# Fitting a minibinder to an ABC transporter subunit

Our target was the ATP-binding protein of an ABC transporter from Corynebacterium.

Target sequence: MTSSLVADGIKIIRGNRVIINNFSSKLRSSDIVAMVGRNGAGKSTIMSALTGHLIPTEGKIHVLSDKKEENGDLSSSVAFVSQGRPLYSSITVEQHTRLARDINDSFNYQWAKEKIESLGISGKSKVSQLSGGQHTQVALIISLARNKKFMILDEPMADLDPVVKIWVRELLEQAAKEDGVGILVSSHTVSDLSAILTHLWVIEEGDLLASVAREEIDSQKDGAFEEFVLEHLTRKGL

The site consisted mainly of a loop and the helix that follows it, and the binder was a 67-residue minibinder.

Starting sequence: MFYFKEDTQALKKVPNPKKLKSAAKILKKEYKKAKKKRKKTGKTDFIGEIALELFKLIMKVLKEKDK

Structure prediction before any mutation:
Amino acid sequence: MTSSLVADGIKIIRGNRVIINNFSSKLRSSDIVAMVGRNGAGKSTIMSALTGHLIPTEGKIHVLSDKKEENGDLSSSVAFVSQGRPLYSSITVEQHTRLARDINDSFNYQWAKEKIESLGISGKSKVSQLSGGQHTQVALIISLARNKKFMILDEPMADLDPVVKIWVRELLEQAAKEDGVGILVSSHTVSDLSAILTHLWVIEEGDLLASVAREEIDSQKDGAFEEFVLEHLTRKGL
Amino acid sequence: MFYFKEDTQALKKVPNPKKLKSAAKILKKEYKKAKKKRKKTGKTDFIGEIALELFKLIMKVLKEKDK
Repeated sequence: MTSSLVADGIKIIRGNRVIINNFSSKLRSSDIVAMVGRNGAGKSTIMSALTGHLIPTEGKIHVLSDKKEENGDLSSSVAFVSQGRPLYSSITVEQHTRLARDINDSFNYQWAKEKIESLGISGKSKVSQLSGGQHTQVALIISLARNKKFMILDEPMADLDPVVKIWVRELLEQAAKEDGVGILVSSHTVSDLSAILTHLWVIEEGDLLASVAREEIDSQKDGAFEEFVLEHLTRKGL
Repeated sequence: MFYFKEDTQALKKVPNPKKLKSAAKILKKEYKKAKKKRKKTGKTDFIGEIALELFKLIMKVLKEKDK
């Protein structure tokens, strides 16, 4: 099954300010897209719209499955992982997975339990007792176990040590390649994602400045995405 | 809030009130912690806000299943 999350001519106004002027995009099954841009460029607003949390002033966001538009809320197809990767801190890891199972019949409980155990993380541990790396691993496993077609992550690499960053990249790559999950990740730098991404979206002042496929850029050499981003940001920064 | 909206859609599909009662029991500790903190300081953190709203929603759905 092939699915796409499609934004078509999105405009978002808050108060009297245009935050997103004209945004069109397509996130396909198995895509891993890096969305980059300066703070204040509109990244969080775009993510809020794509998850169904914010209704655009103009334009439309919808899911296509096998070229047919799906009915229903975007949240039924999109999992969101906010910055900080929050979890309920006063309960155990096992209670957190059971809570997720109890409120969502499609939750992949057995996979989540096995994946967490494989990391040496006890289900009896309170979430508050987890290291920063373990907290991130549990949060991402639970989010993936919700079994959504798309996953949107806000700065998932922030404040992680290099070993955990590698694990996160491998987790996301596996989800996209093996399970067909379409993934959108916000990041301040392309280098955190360069090994796994398929596309780059550059956001500047509420506009989609560029949307490029890795295949079109990386036929040249390593670092092509980073050079592309730096070139565009430098020109606007002057 | 993104967690809350996603969980709202999932809750609509849960037919068994025993699962919702189990979820409420697990979440009750977080709910009480967030409610106490909001009363004491006027606010709670992001996850506390989600716990407050999710618990209320679970209880609302359970009420709708009672006679």

The target loop included Y88, S89, S90 and I91, while the target helix presented L99, D102 and I103. All structures and binding outcomes here came from computation, and none was measured in an experiment.

Each candidate was made from the template, meaning the best design so far. Residues belong to the binder unless marked as the target's.

## 1. D7E, L11Y, A51L and L54P

In the starting design, D7 formed a salt bridge with target R146, and both D7 and L11 rested against target I103. On helix 3, A51 touched target Y88, and L54 grazed the site.

This candidate was far inferior by the score, with no reliable placement on the target. Proline may have disrupted helix 3, though any of the mutations could have contributed.

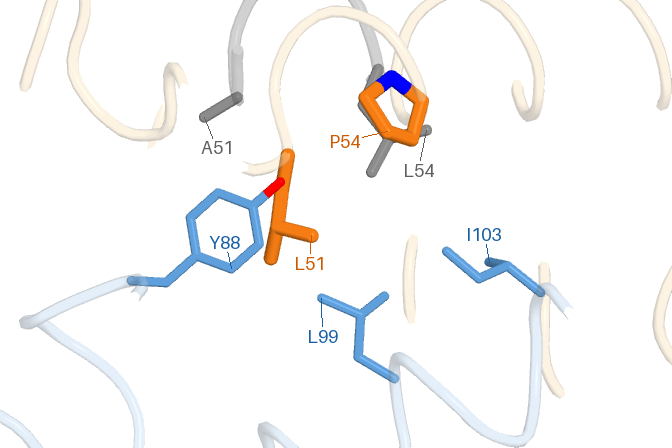
A51L and L54P on the template's pose near target Y88, L99 and I103, with old side chains gray, new ones orange and target residues blue. In every panel, a dashed line is a polar contact in that particular model; some don't hold up in repeat predictions, and the text doesn't count them.

## 2. L11F, V14Y, K19N and E30D

L11 and V14 both leaned on target I103. On helix 2, K19 paired with target D105, and E30 hydrogen-bonded to target S89 and S90.

By the score, the result was far inferior, and its pose was uncertain. The aromatic rings may have crowded target I103, or the shorter polar side chains may have reached their partners less well.

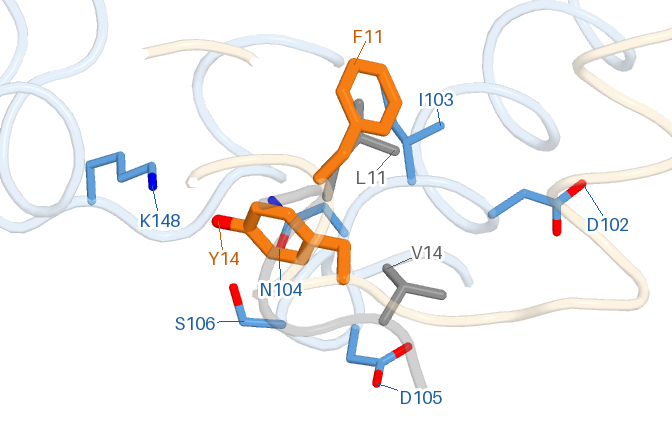
V14Y and L11F on the template's pose, around target D102, I103 and D105.

## 3. Q9K and K29I

Q9, on helix 1, touched target D73. K29, on helix 2, lay against target S90, near the like charge of target K126.

The pair proved superior by the score and became the template. K9 formed a salt bridge with target D73, and I29 contacted target S90 and I91. Elsewhere, I50 met target Y88, while D7 lost its salt bridge. Better charge matching and added nonpolar contact probably helped, but neither mutation was tested alone.

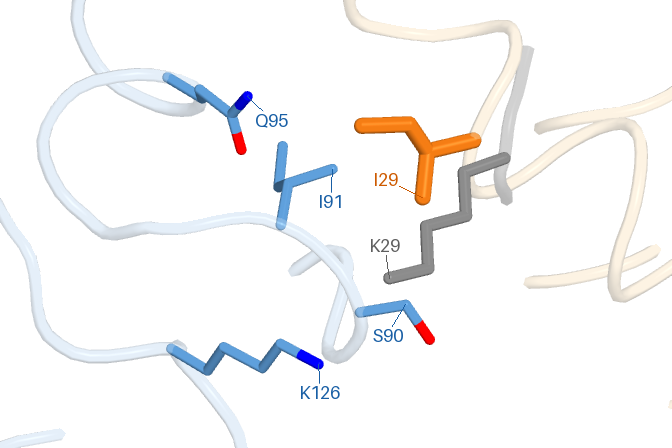
K29I beside target S90, I91, Q95 and K126.

## 4. Y3G and I47K

Y3, in the opening loop, only brushed target F80, while I47, on helix 3, sat against target P86 and Y88.

The score judged this candidate inferior. G3 made only faint contacts, and K47 merely skimmed target L87, Y88 and S89. The cost may have come from looser packing, a more flexible glycine loop, or both.

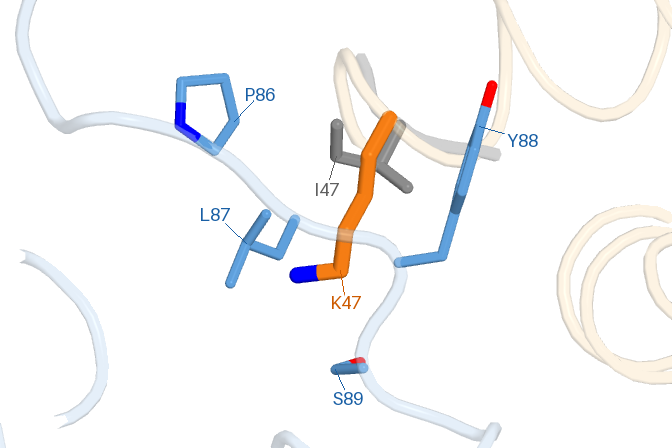
I47K alongside target P86, L87, Y88 and S89.

## 5. L11R and K13V

Both positions lay on helix 1, where L11 covered target I103 and K13 lightly touched target S76 and D105.

This version came out far inferior by the score, and no dependable pose emerged. Placing a charge against a hydrophobic side chain was a plausible cause, although K13V could have shared the blame.

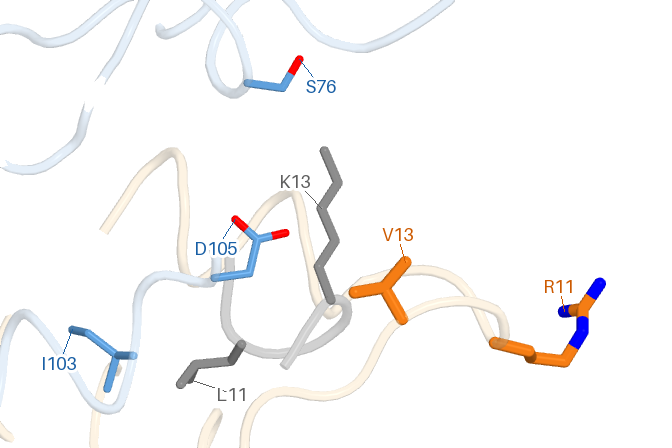
K13V and L11R on the template's pose, with target S76, I103 and D105.

## 6. E6R, A10V, A23V and K33L

E6, in the opening loop, had a salt bridge to target R146. A10 and A23 both grazed target I103, and K33 hydrogen-bonded to target S90.

The combination was far inferior by the score and could not be placed with confidence. R6 may have repelled target R146, and the branched valines may have fitted their helices poorly.

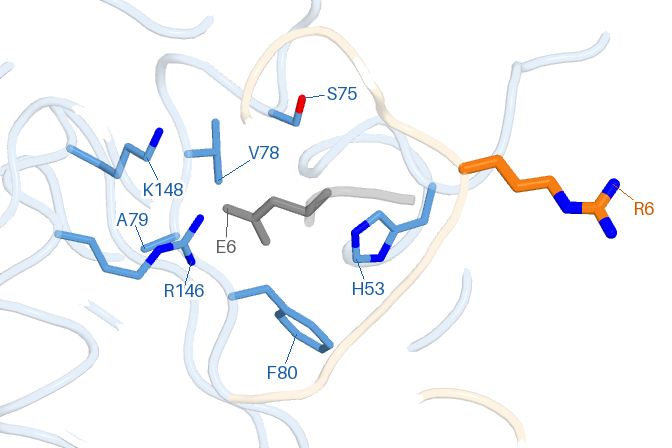
E6R on the template's pose, near target F80, R146 and K148.

## 7. Y3G, K9E, K21R and E30D

Y3 brushed target F80, K9 paired with target D73, and K21 had no lasting partner. E30 lay against target Y88 and hydrogen-bonded to target S90.

By the score, this candidate was inferior. E9 now put a negative charge near target D73, and D30 bonded to the target loop's backbone but lost the contact with target Y88. G3 and R21 held no stable contacts, and salt bridges rearranged elsewhere. Repulsion and reduced packing were likely contributors.

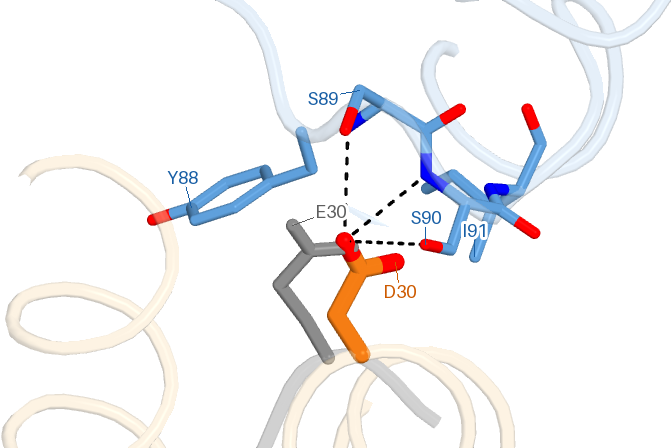
E30D next to target Y88, S89, S90 and I91.

## 8. A10F and I29M

A10, on helix 1, scarcely reached target I103 and N104, whereas I29 was seated on target S90 and I91.

The outcome was far inferior by the score. F10 pressed against target I103, N104 and D105, but the binder shifted. M29 made only glancing contact, V14 left target I103, and S22 lost its hydrogen bond to target D102. The large ring may have won its contacts by displacing the rest of the interface.

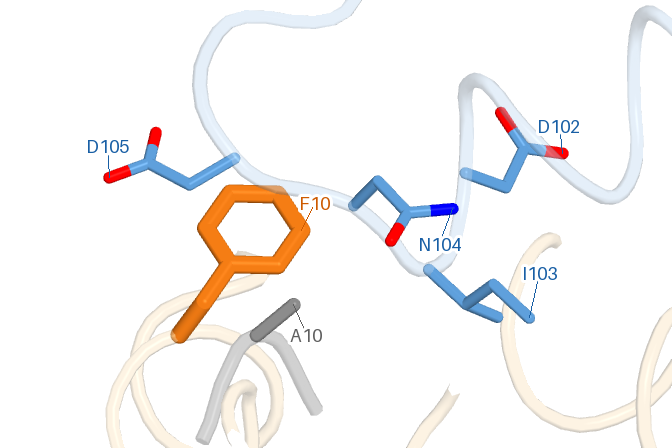
A10F near target I103, N104 and D105, with the old binder laid onto the new pose.

## 9. Y3T

Here a single mutation replaced Y3, the loop residue that brushed target F80.

The candidate was about level by the score, so the template stayed. T3 lightly touched target F80, V81 and S82, and the result suggested that the ring contributed little in this template.

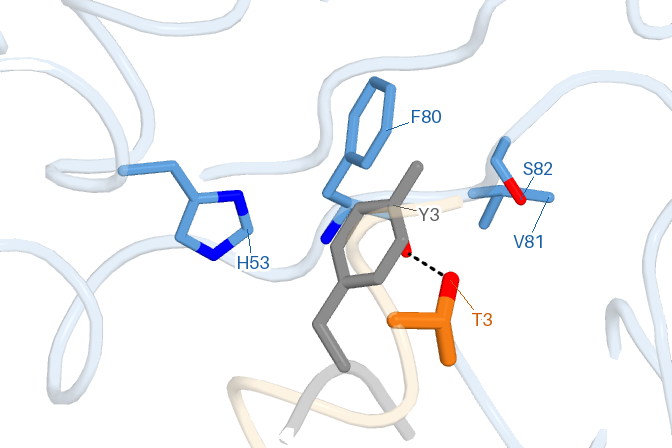
Y3T with target H53, F80, V81 and S82.

## 10. K33A

K33, on helix 2, donated a hydrogen bond to target S90.

Alanine was superior by the score and was carried forward. A33 hardly touched target S90. E30 gained a hydrogen bond to the backbone of target S89 while losing one to the side chain of target S90, and D7 regained its salt bridge with target R146. E6 and I29 each lost some packing. Removing the lysine perhaps let E30 settle more favorably against the loop.

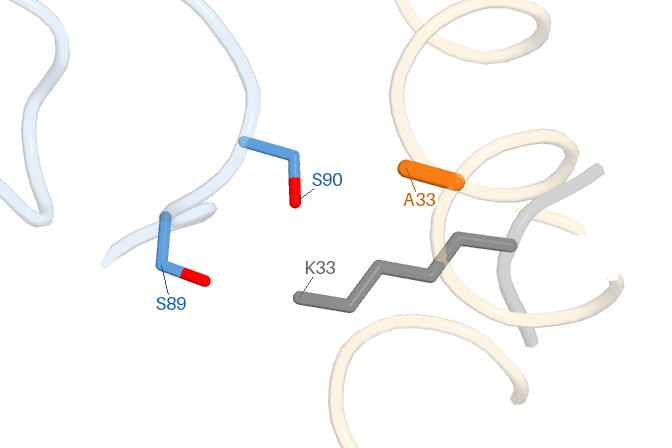
K33A beside target S89 and S90.

## 11. A23R

A23, on helix 2, sat just within reach of target L99, D102 and I103.

This mutation alone made the design far inferior by the score and left it without a credible pose. Arginine might have paired with target D102, but there was probably no room for it. Light contact can signal a tight space.

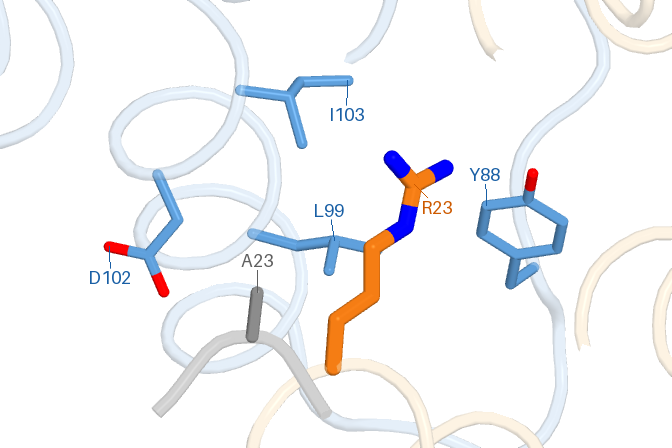
A23R among target Y88, L99, D102 and I103.

## 12. F2V, A10M, I29S and E30W

F2 lay on target H53 and F80, A10 grazed target I103, and I29 touched target I91. E30 held the backbone of target S89 and S90.

The score rated this candidate far inferior, and its placement was unresolved. Tryptophan could not accept hydrogen bonds as glutamate did, which offered one explanation, alongside smaller side chains at 2 and 29 and added bulk at 10.

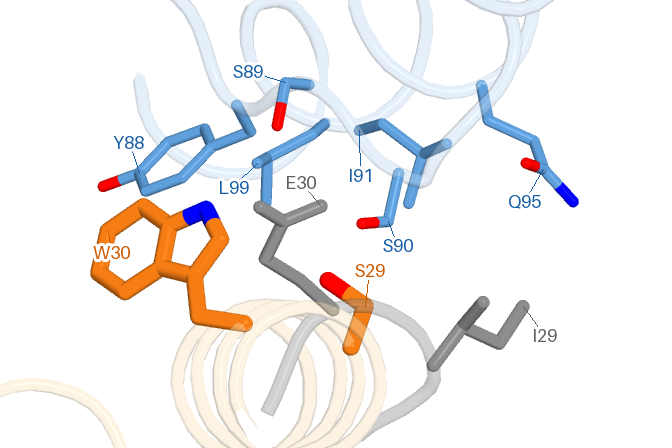
E30W and I29S on the template's pose, facing target Y88, S89, S90 and I91.

## 13. Y3K and L27K

In this template Y3 rested on target Y88, and L27, on helix 2, contacted target Y88 and L99.

With both lysines, the design was far inferior by the score and had no trustworthy pose. Burying a charge at 27 seemed the likelier problem, although its effect was not isolated.

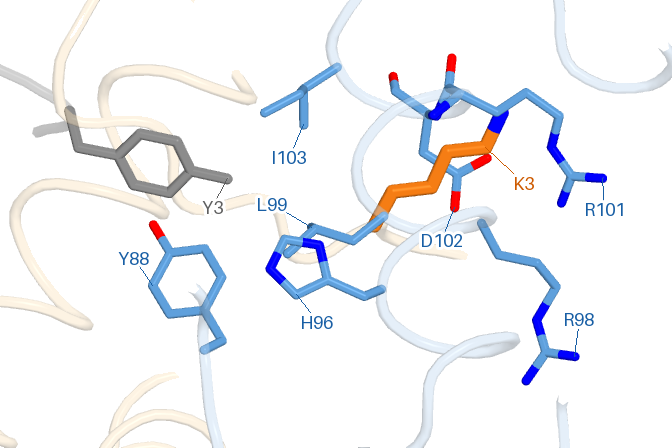
Y3K on the template's pose, with target Y88, L99, D102 and I103.

## 14. E6Q

E6 touched target A79 and F80, hydrogen-bonded to the latter's backbone, and formed a salt bridge with target R146.

By the score, little changed, and the template was retained. Q6 gave up the salt bridge but bonded to the backbone of target V78 and F80, apparently an even trade.

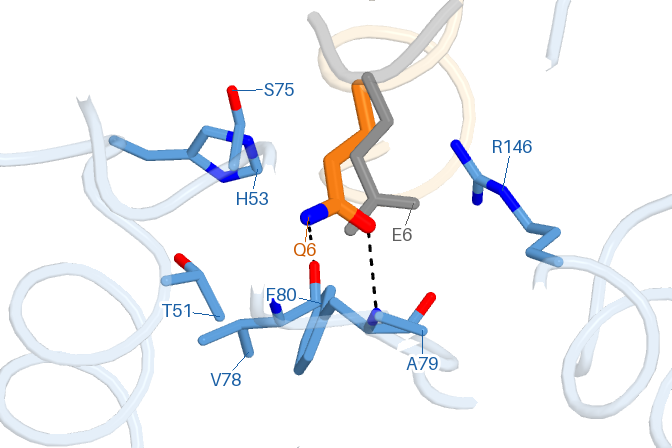
E6Q near target V78, A79, F80 and R146.

## 15. E6Q, D7E, I47K and L57K

E6 and D7 both paired with target R146, and D7 also touched target I103. On helix 3, I47 met target Y88, while L57 had no regular contact.

This candidate was superior by the score and became the template. Q6 hydrogen-bonded to target N104 and the backbone of target I103, K47 lay along target L87 and Y88, and M1 reached target P86. Neither E7 nor K57 had a steady partner.

E6Q alone had been neutral, and D7E and I47K had appeared in inferior candidates. The benefit may have depended on the combination or on L57K, and the contacts did not settle which.

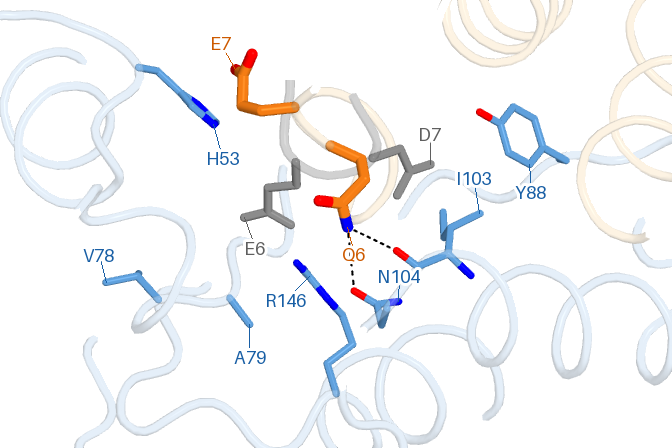
E6Q and D7E with target Y88, I103, N104 and R146.

## What the target wanted

Candidate 15 was the best overall, carrying E6Q, D7E, Q9K, K29I, K33A, I47K and L57K. It was far superior to the starting design by the score, and its interface was predicted with confidence.

Final sequence: MFYFKQETKALKKVPNPKKLKSAAKILKIEYKAAKKKRKKTGKTDFKGEIALELFKKIMKVLKEKDK

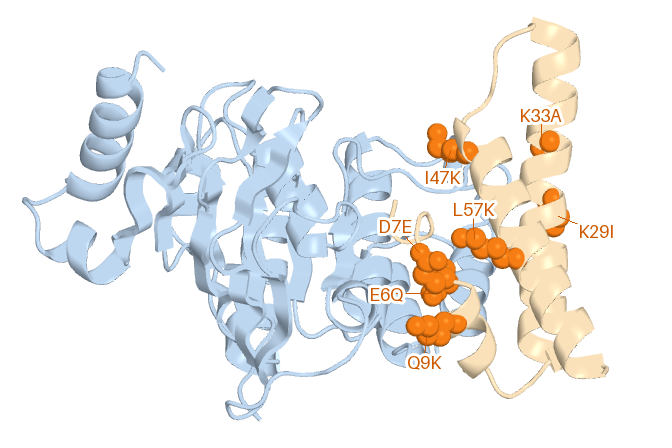
The final complex, with the target pale blue, the binder pale orange and side chains that differ from the start as orange spheres.

The predictions favored an interface centered on helix 2. There, hydrophobic I26, L27 and I29 covered target Y88, I91 and L99, while K19 and S22 met target D102. Glutamate at 30 was long enough both to touch target Y88 and to bond with the loop backbone. On the flanks, aliphatic L11 and V14 covered target I103, and K47, I50 and A51 gathered around target Y88.

At the edges, the predictions preferred alanine to lysine at 33, and favored lysine at 9 together with isoleucine at 29. Salt bridges to target R146 appeared dispensable.

The clearest thing to avoid was arginine at 23, where a small side chain seemed necessary. More tentatively, because these mutations came in groups, the predictions disfavored larger residues at 10, aromatic or positive ones at 11, lysine at 27, replacements for E30 and proline within helix 3.